A tryptophan on a helix near the end of the target chain marked the site, along with an exposed strand edge and a patch of hydrophobic side chains. The target was pyruvate kinase from Haemophilus parahaemolyticus, possibly a single domain of it.

Target sequence: MKPFDLEEALQGKPVQLRNGNKAFIQTDLRKLGLLESITPYVIKGISVASDGADWHEYSWTANGQSLEGYIDRDSDIIGMYEEPTPTITVTLPIPFKPKVGEQYFYIGGLNSMVSEGNFNNGIFEKLVVSAGFCFRTEEDAQAWLDTMKEALNE

Starting minibinder, 71 residues: MKKKKRTRTYTAPREDFIKYFSSIEKLPLFEVFLEVSDDPEEVLRVFRELESEVLKGASLLSYSAEEEEED

Predicted starting complex, target first:
């Protein structure tokens, strides 16, 4: 989790609260002339429920300590919020580097089909090995090809 | 006799898989290029460009593939 950065937050980047909520800083009252000697709670912001049907106001010190801190620390800013990115998980065979004279399989040709060759360390073969796209068996190469076709076709 | 298959499990955003696979789709084009080119210096130039592009794409999956490797 990235540490709290007030400048980034004022630019609209969300912050993470200890209670799990995502919040947005709306303003720094010091920029309007309010002195911290009058109140340390110069940072104002809100959180909005994910369905848009509820919201909460917050006041913080410049370093993210919540006005409600006299009750508990749940509304303190603990860092910058990071949106989770959805992922997929795939298990695929590990490629290999052949020795000269060994049979190998790769994805090639204009049809994007599994091809085979006998390794002679030529310039094309160096590229296939560097790419991690050289396989000991046709089945291994086909597993990668099937995954590629599925991912590219959505 | 089939050998025991070694595999690696990758977890990444779908977009990272797409970027890597798109870089690999250029390999068949390079294969065709090698059959028609008669300029060795151009061949090396294209090879270096493609190798760099593919290695950049591969790093997206290697970075995202969480096999524990101890140092």

All structures were computed, so every effect on binding was a prediction rather than a measurement.

The binder's first strand paired with target residues Ile88 to Ile94. Its first helix lay across the target's Trp144, Met148, Phe133 and Phe124, and its second helix met Ile123 and Leu127. Each variant was made from the template, meaning the best design so far, initially the starting sequence. Substitutions always refer to the binder, and the residues they touched to the target.

## Variant 1: L27D, L50E

Leu27 and Leu50 both rested against Leu127, and Leu27 also reached Phe133. Computationally, the binder carrying two acids here compared unfavorably with the template. Neither new residue held a steady contact, and the pose shifted. The likely cause was the cost of stripping water from carboxylates beside a nonpolar surface.

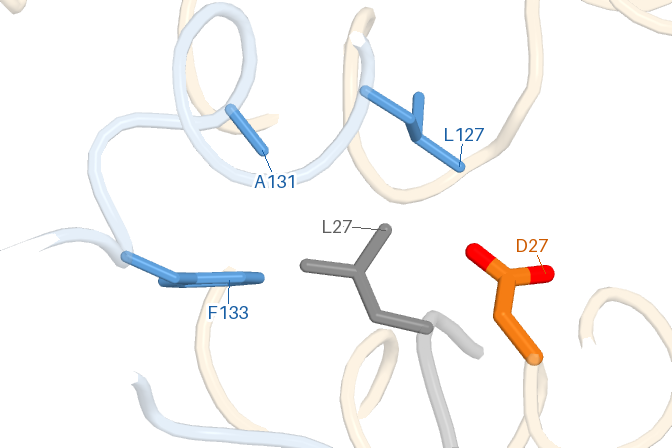
L27D with Leu127, Ala131 and Phe133, showing the old side chain in gray, the new in orange and target residues in blue. The close-ups each come from a single predicted structure, whose polar contacts are dashed; the discussion ignores those that don't recur across predictions.

## Variant 2: E31D, E51R, L55A

Glu31 hydrogen-bonded to Tyr106 and touched Phe124, Glu51 met Leu127, and Leu55 grazed Ser130. Predicted binding held, and the template stayed. Asp31 kept only Phe124, Arg51 lay against Ser130, and Ala55 had no lasting contact. The Tyr106 hydrogen bond therefore seemed dispensable.

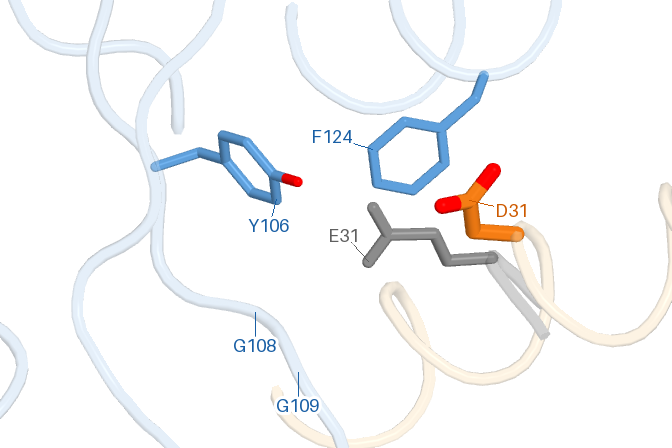
E31D with target Tyr106, Gly108, Gly109 and Phe124.

## Variant 3: T9D, Y10R, I18V

Thr9 hydrogen-bonded to Thr91, Tyr10 paired with the Val90 backbone while covering Leu92 and Trp144, and Ile18 brushed Ala151 and Leu152. Modelled binding after these substitutions was far weaker. No reliable pose emerged. Placing a charge beside Leu92 and Trp144 was a plausible cause, though it was not tested alone.

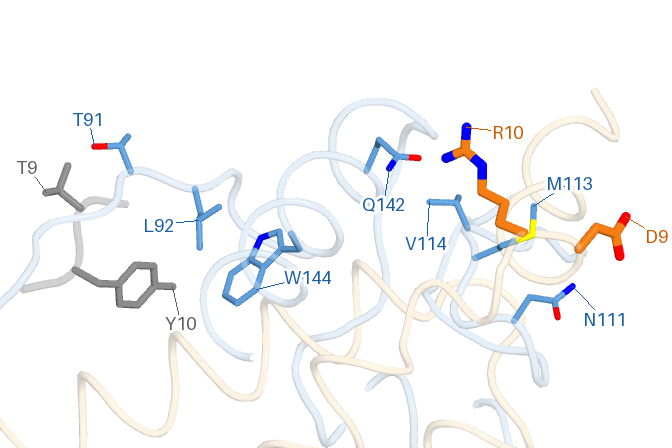
Y10R and T9D overlaid on the template's pose, with target Thr91, Leu92 and Trp144.

## Variant 4: R8L, F17I

Arg8 paired with the Leu92 backbone and leaned on Ile94, while Phe17 covered Ile88 and Val90. The mutant was expected to bind less avidly than the template. Leu8 preserved its predecessor's contacts, but Ile17 lost Val90, suggesting that the shorter, branched side chain could not fill the ring's space.

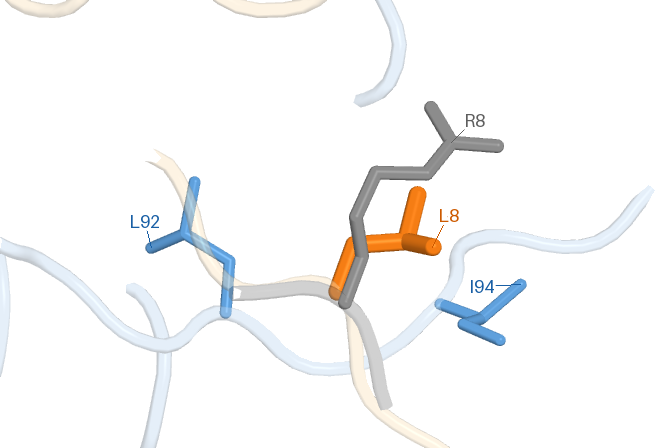
R8L with target Leu92 and Ile94.

## Variant 5: F17D, E31R

Phe17 sat against Ile88 and Val90, and Glu31 against Tyr106 and Phe124. With both replaced, the binder was predicted to underperform the template badly. It could not be placed with confidence. An aspartate facing the hydrophobic strand probably hurt, although the charge reversal at position 31 may have contributed.

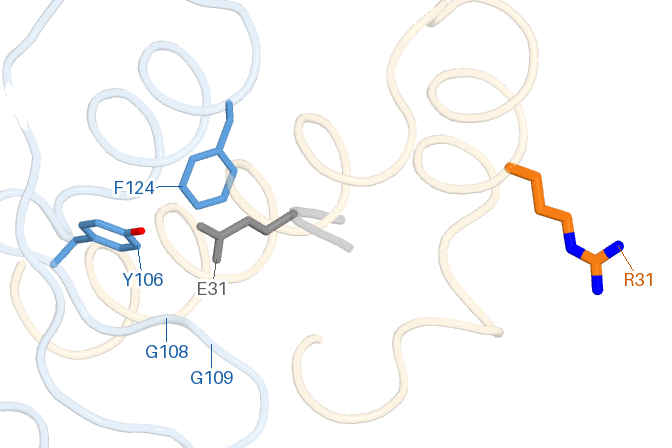
E31R overlaid on the template's pose, with target Tyr106 and Phe124.

## Variant 6: Y20H, I24M

Tyr20 hydrogen-bonded to the Ala131 backbone and touched Trp144, while Ile24 met Phe133 and Met148. The modelled variant appeared to bind about as tightly, and was not carried forward. His20 lay against Phe133, and Met24 added Ile107 and Gly108. Methionine's longer reach may have offset the lost tyrosine contacts.

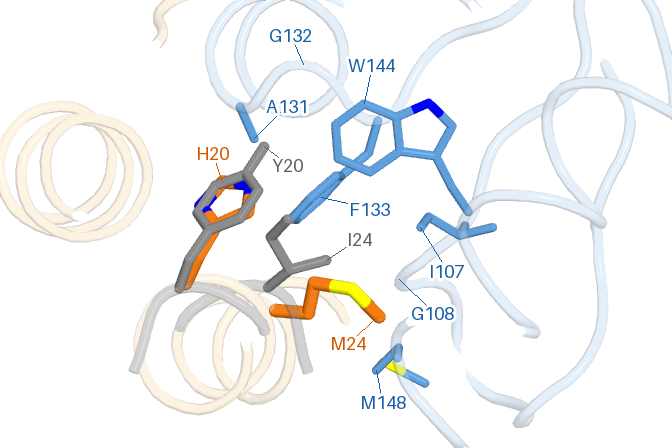
I24M and Y20H with target Ile107, Ala131, Phe133, Trp144 and Met148.

## Variant 7: T7I, L50Y, L55Q

Thr7 lay along Thr91, Leu92 and Pro93, Leu50 touched Leu127, and Leu55 skimmed Ser130. Computationally, this variant bound comparably to the template, which was retained. Ile7 lost Pro93, while Tyr50 and Gln55 kept the old partners. Position 50 apparently had room for a ring.

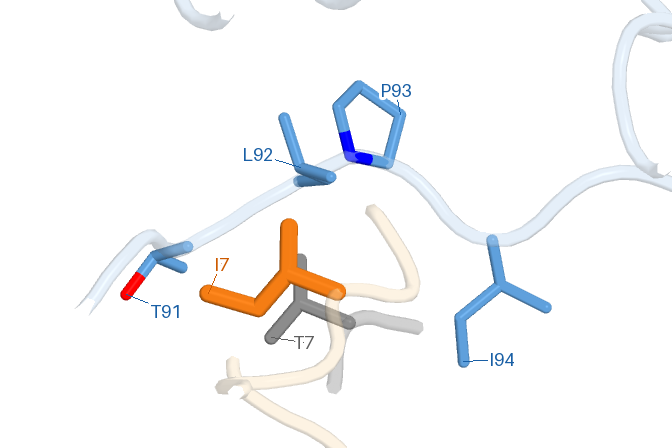
T7I with target Thr91, Leu92, Pro93 and Ile94.

## Variant 8: R14Y, L27R, P28N

Arg14 hydrogen-bonded to the Ala151 backbone and touched Glu154, Leu27 met Leu127 and Phe133, and Pro28 rested on Gly108 and Gly109. Predicted binding worsened sharply. No dependable pose was found. As in variant 1, a charge at position 27 probably suited its nonpolar surroundings poorly, though the other substitutions could share the blame.

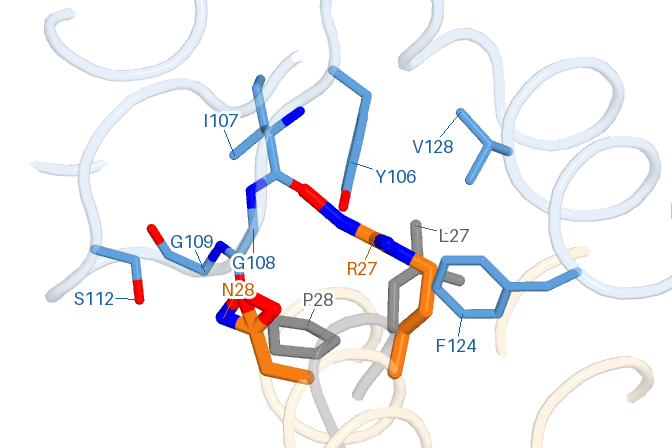
L27R and P28N with target Gly108, Gly109, Phe124 and Val128.

## Variant 9: I24V, F47L

Ile24 touched Phe133 and Met148, and Phe47 covered Ile123 and Leu127. Computed binding after shrinking both was about the same, leaving the template unchanged. Val24 kept only Phe133, whereas Leu47 kept both partners. Smaller side chains seemed adequate here when they remained hydrophobic.

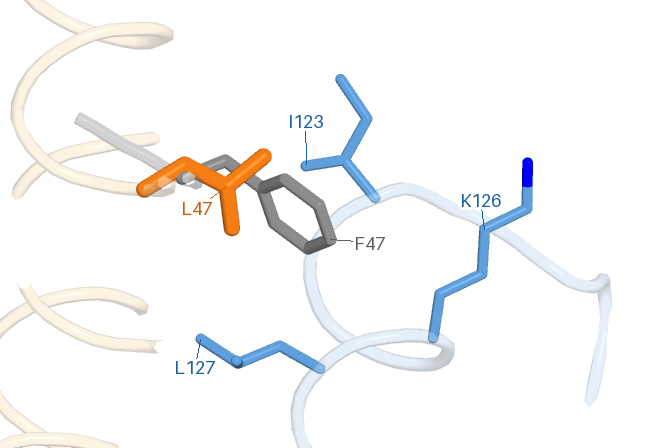
F47L with target Ile123, Lys126 and Leu127.

## Variant 10: K3E, A12F, L27F

Lys3 sat near the like-charged Arg136, Ala12 paired with the Ile88 backbone, and Leu27 contacted Leu127 and Phe133. The mutant was expected to bind less avidly than the template. Glu3 found no steady partner, Phe12 added packing against Ile88 and Val90, and Phe27 spread onto Gly108, Phe124, Val128 and Ala131. Meanwhile, binder Lys5 lost its salt bridge to Glu139, and binder Pro13 left Thr85 and Thr87. The added bulk may have disturbed the fit despite touching more of the target.

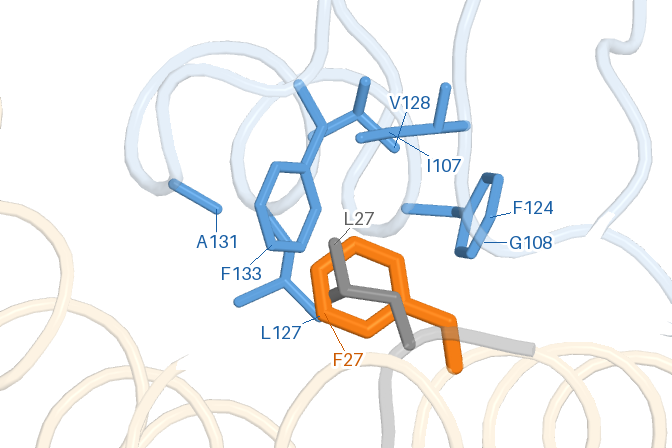
L27F with target Phe124, Leu127, Val128, Ala131 and Phe133.

## Variant 11: F17S, F21Y, L55F

Phe17 covered Ile88 and Val90; Phe21 lay among Trp144, Thr147, Met148, Ala151 and Leu152; and Leu55 just reached Ser130. With these replaced, the modelled binder appeared to fall far short of the template. Its position on the target was uncertain. Losing Phe17 was the likeliest cause, in keeping with variants 4 and 5.

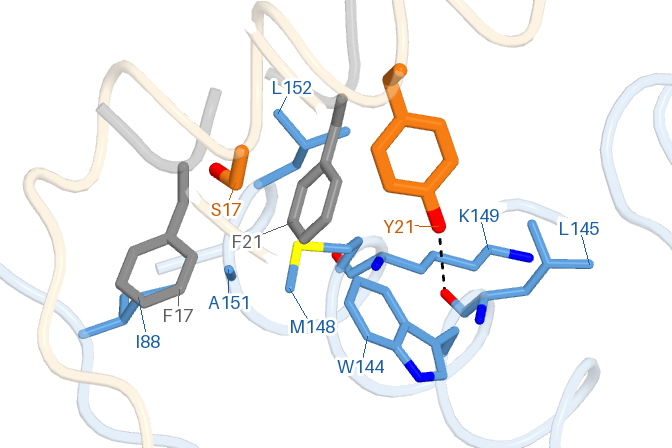
F21Y and F17S with target Ile88, Trp144, Met148 and Leu152.

## Variant 12: T9G, Y10F, F21N

Thr9 hydrogen-bonded to Thr91, Tyr10 covered Leu92 and Trp144, and Phe21 spanned the helix from Trp144 to Leu152. The variant was predicted to bind about as tightly, so the template remained. Gly9 lost the hydrogen bond and Asn21 touched only Leu152, but Phe10 preserved both packing and backbone pairing, suggesting that the hydroxyl was unnecessary. The contacts did not clearly explain why losing Phe21 cost so little.

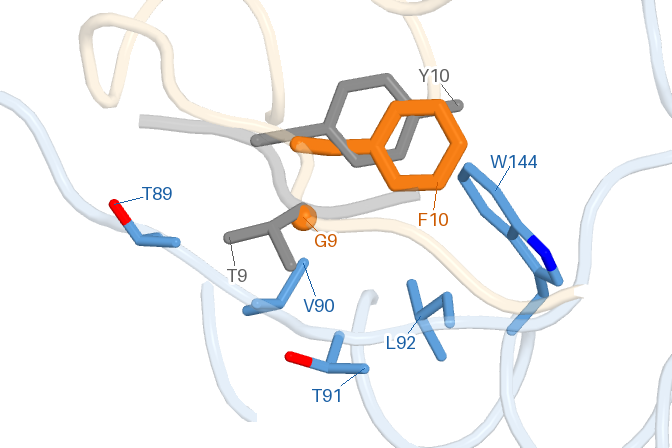
Y10F and T9G with target Val90, Thr91, Leu92 and Trp144.

## Variant 13: Y10P, I18V, L27F

Tyr10 paired with the Val90 backbone, Ile18 lightly touched Ala151 and Leu152, and Leu27 met Leu127 and Phe133. Computationally, this variant compared very unfavorably with the template. No trustworthy pose resulted. Proline lacks the amide hydrogen used in strand pairing and probably disrupted the sheet, although both accompanying substitutions had also appeared in losing variants.

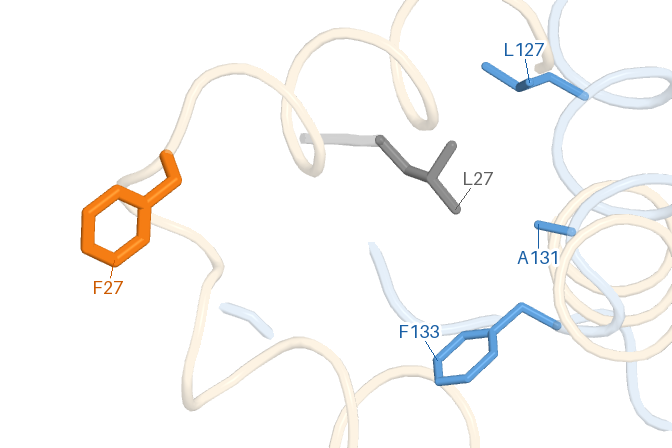
L27F overlaid on the template's pose, with target Leu127, Ala131 and Phe133.

## Variant 14: R8W, L50W

Arg8 lay against Ile94, and Leu50 against Leu127. With tryptophan at both positions, predicted binding worsened. Those contacts survived and Trp8 added Pro95, but the salt bridge from binder Lys5 to Glu139 disappeared. The large rings may have fitted awkwardly, though the contacts offered no clear explanation.

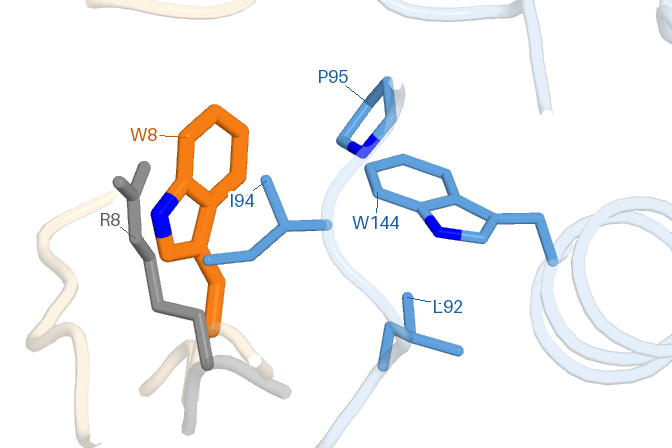
R8W with target Leu92, Ile94, Pro95 and Trp144.

## Variant 15: T7F, F21Y

Thr7 touched Thr91, Leu92 and Pro93, while Phe21 contacted Trp144, Thr147, Met148, Ala151 and Leu152. Modelled binding after these substitutions was stronger, and the variant became the template. Phe7 kept the same partners, perhaps covering them more fully. Tyr21 exchanged Thr147 and Ala151 for Leu145 and Lys149, and binder Arg14 gained contacts with Ile88 and Leu152. A ring with a polar tip plausibly suited that partly charged helix surface, but neither substitution could be credited alone.

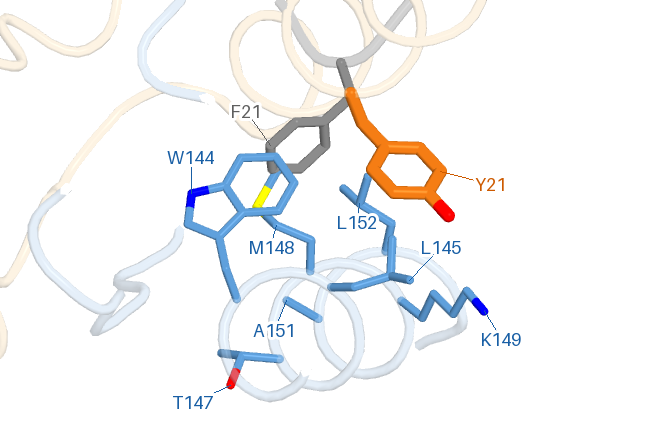
F21Y with target Trp144, Leu145, Met148, Lys149 and Leu152.

## Variant 16: I18L, V32R, G57V

In the new template, Ile18 touched Leu152, Val32 touched Leu110, and Gly57 had no steady partner. The mutant was expected to bind more avidly, and it became the template in turn. Leu18 kept Leu152, neither Arg32 nor Val57 held a target contact, and binder Pro13 regained Thr87. These contacts did little to explain the gain. Leucine and arginine favor helices more than isoleucine and valine do, so a steadier first helix was one possibility.

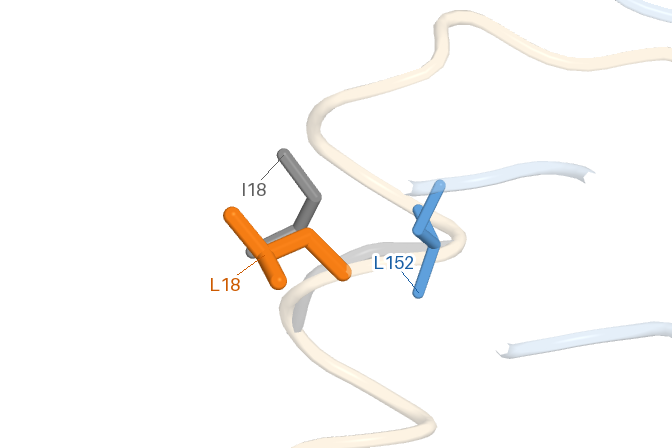
I18L with target Leu152.

## Variant 17: R8M, F47Y

Arg8 paired with Leu92 and touched Ile94, while Phe47 rested on Ile123, Lys126 and Leu127. With both substitutions in place, the binder was predicted to match the template, which was kept. Met8 and Tyr47 reproduced those contacts, suggesting that position 8 did not require a positive charge.

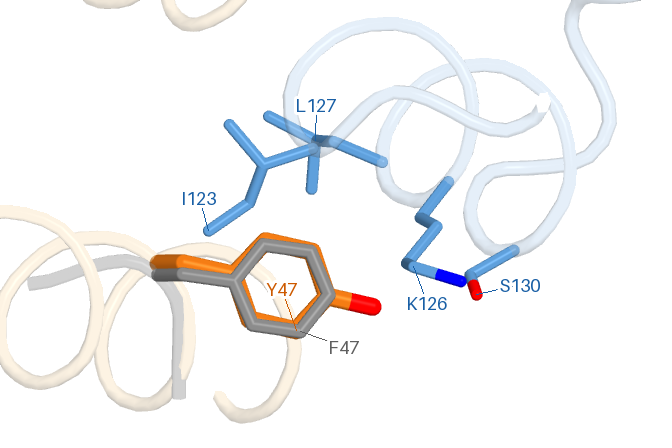
F47Y with target Ile123, Lys126, Leu127 and Ser130.

## The resulting design

The best design was variant 16, carrying T7F, I18L, F21Y, V32R and G57V. Its predicted binding was far better than that of the starting design, and its interface was modelled with confidence.

Final sequence: MKKKKRFRTYTAPREDFLKYYSSIEKLPLFERFLEVSDDPEEVLRVFRELESEVLKVASLLSYSAEEEEED

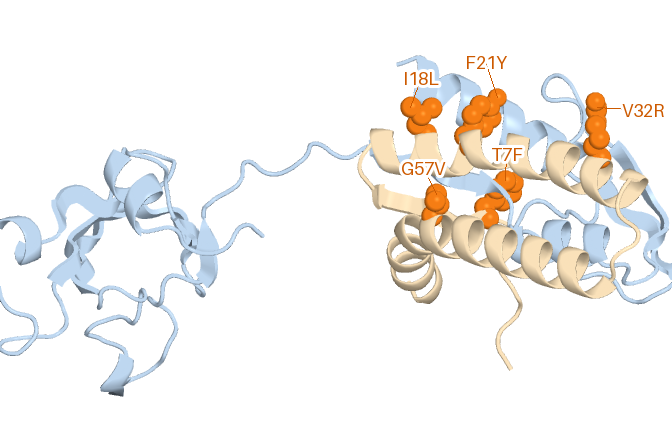
The final complex, with the target in pale blue, the binder in pale orange and the substituted side chains as orange spheres.

The predictions favored an unbroken backbone pairing between binder residues 6 to 12 and the target's Ile88 to Ile94, with an aromatic ring at position 10. On the binder's first helix, they favored phenylalanine at 17 against Ile88 and Val90, a hydrophobic residue at 24, and leucine at 27 beside Phe133. The gains came with Phe7 and Tyr21 together, the latter against Trp144 and Met148, and then with Leu18, Arg32 and Val57 as a group. The second helix was more permissive, covering Leu127 with either leucine or a single aromatic ring at positions 47 and 50.

Because substitutions were always combined, each preference remained an inference. Within that limit, the predictions favored avoiding proline or charge at binder position 10, smaller or polar residues at 17, charge or extra bulk at 27, and tryptophans at 8 and 50 together.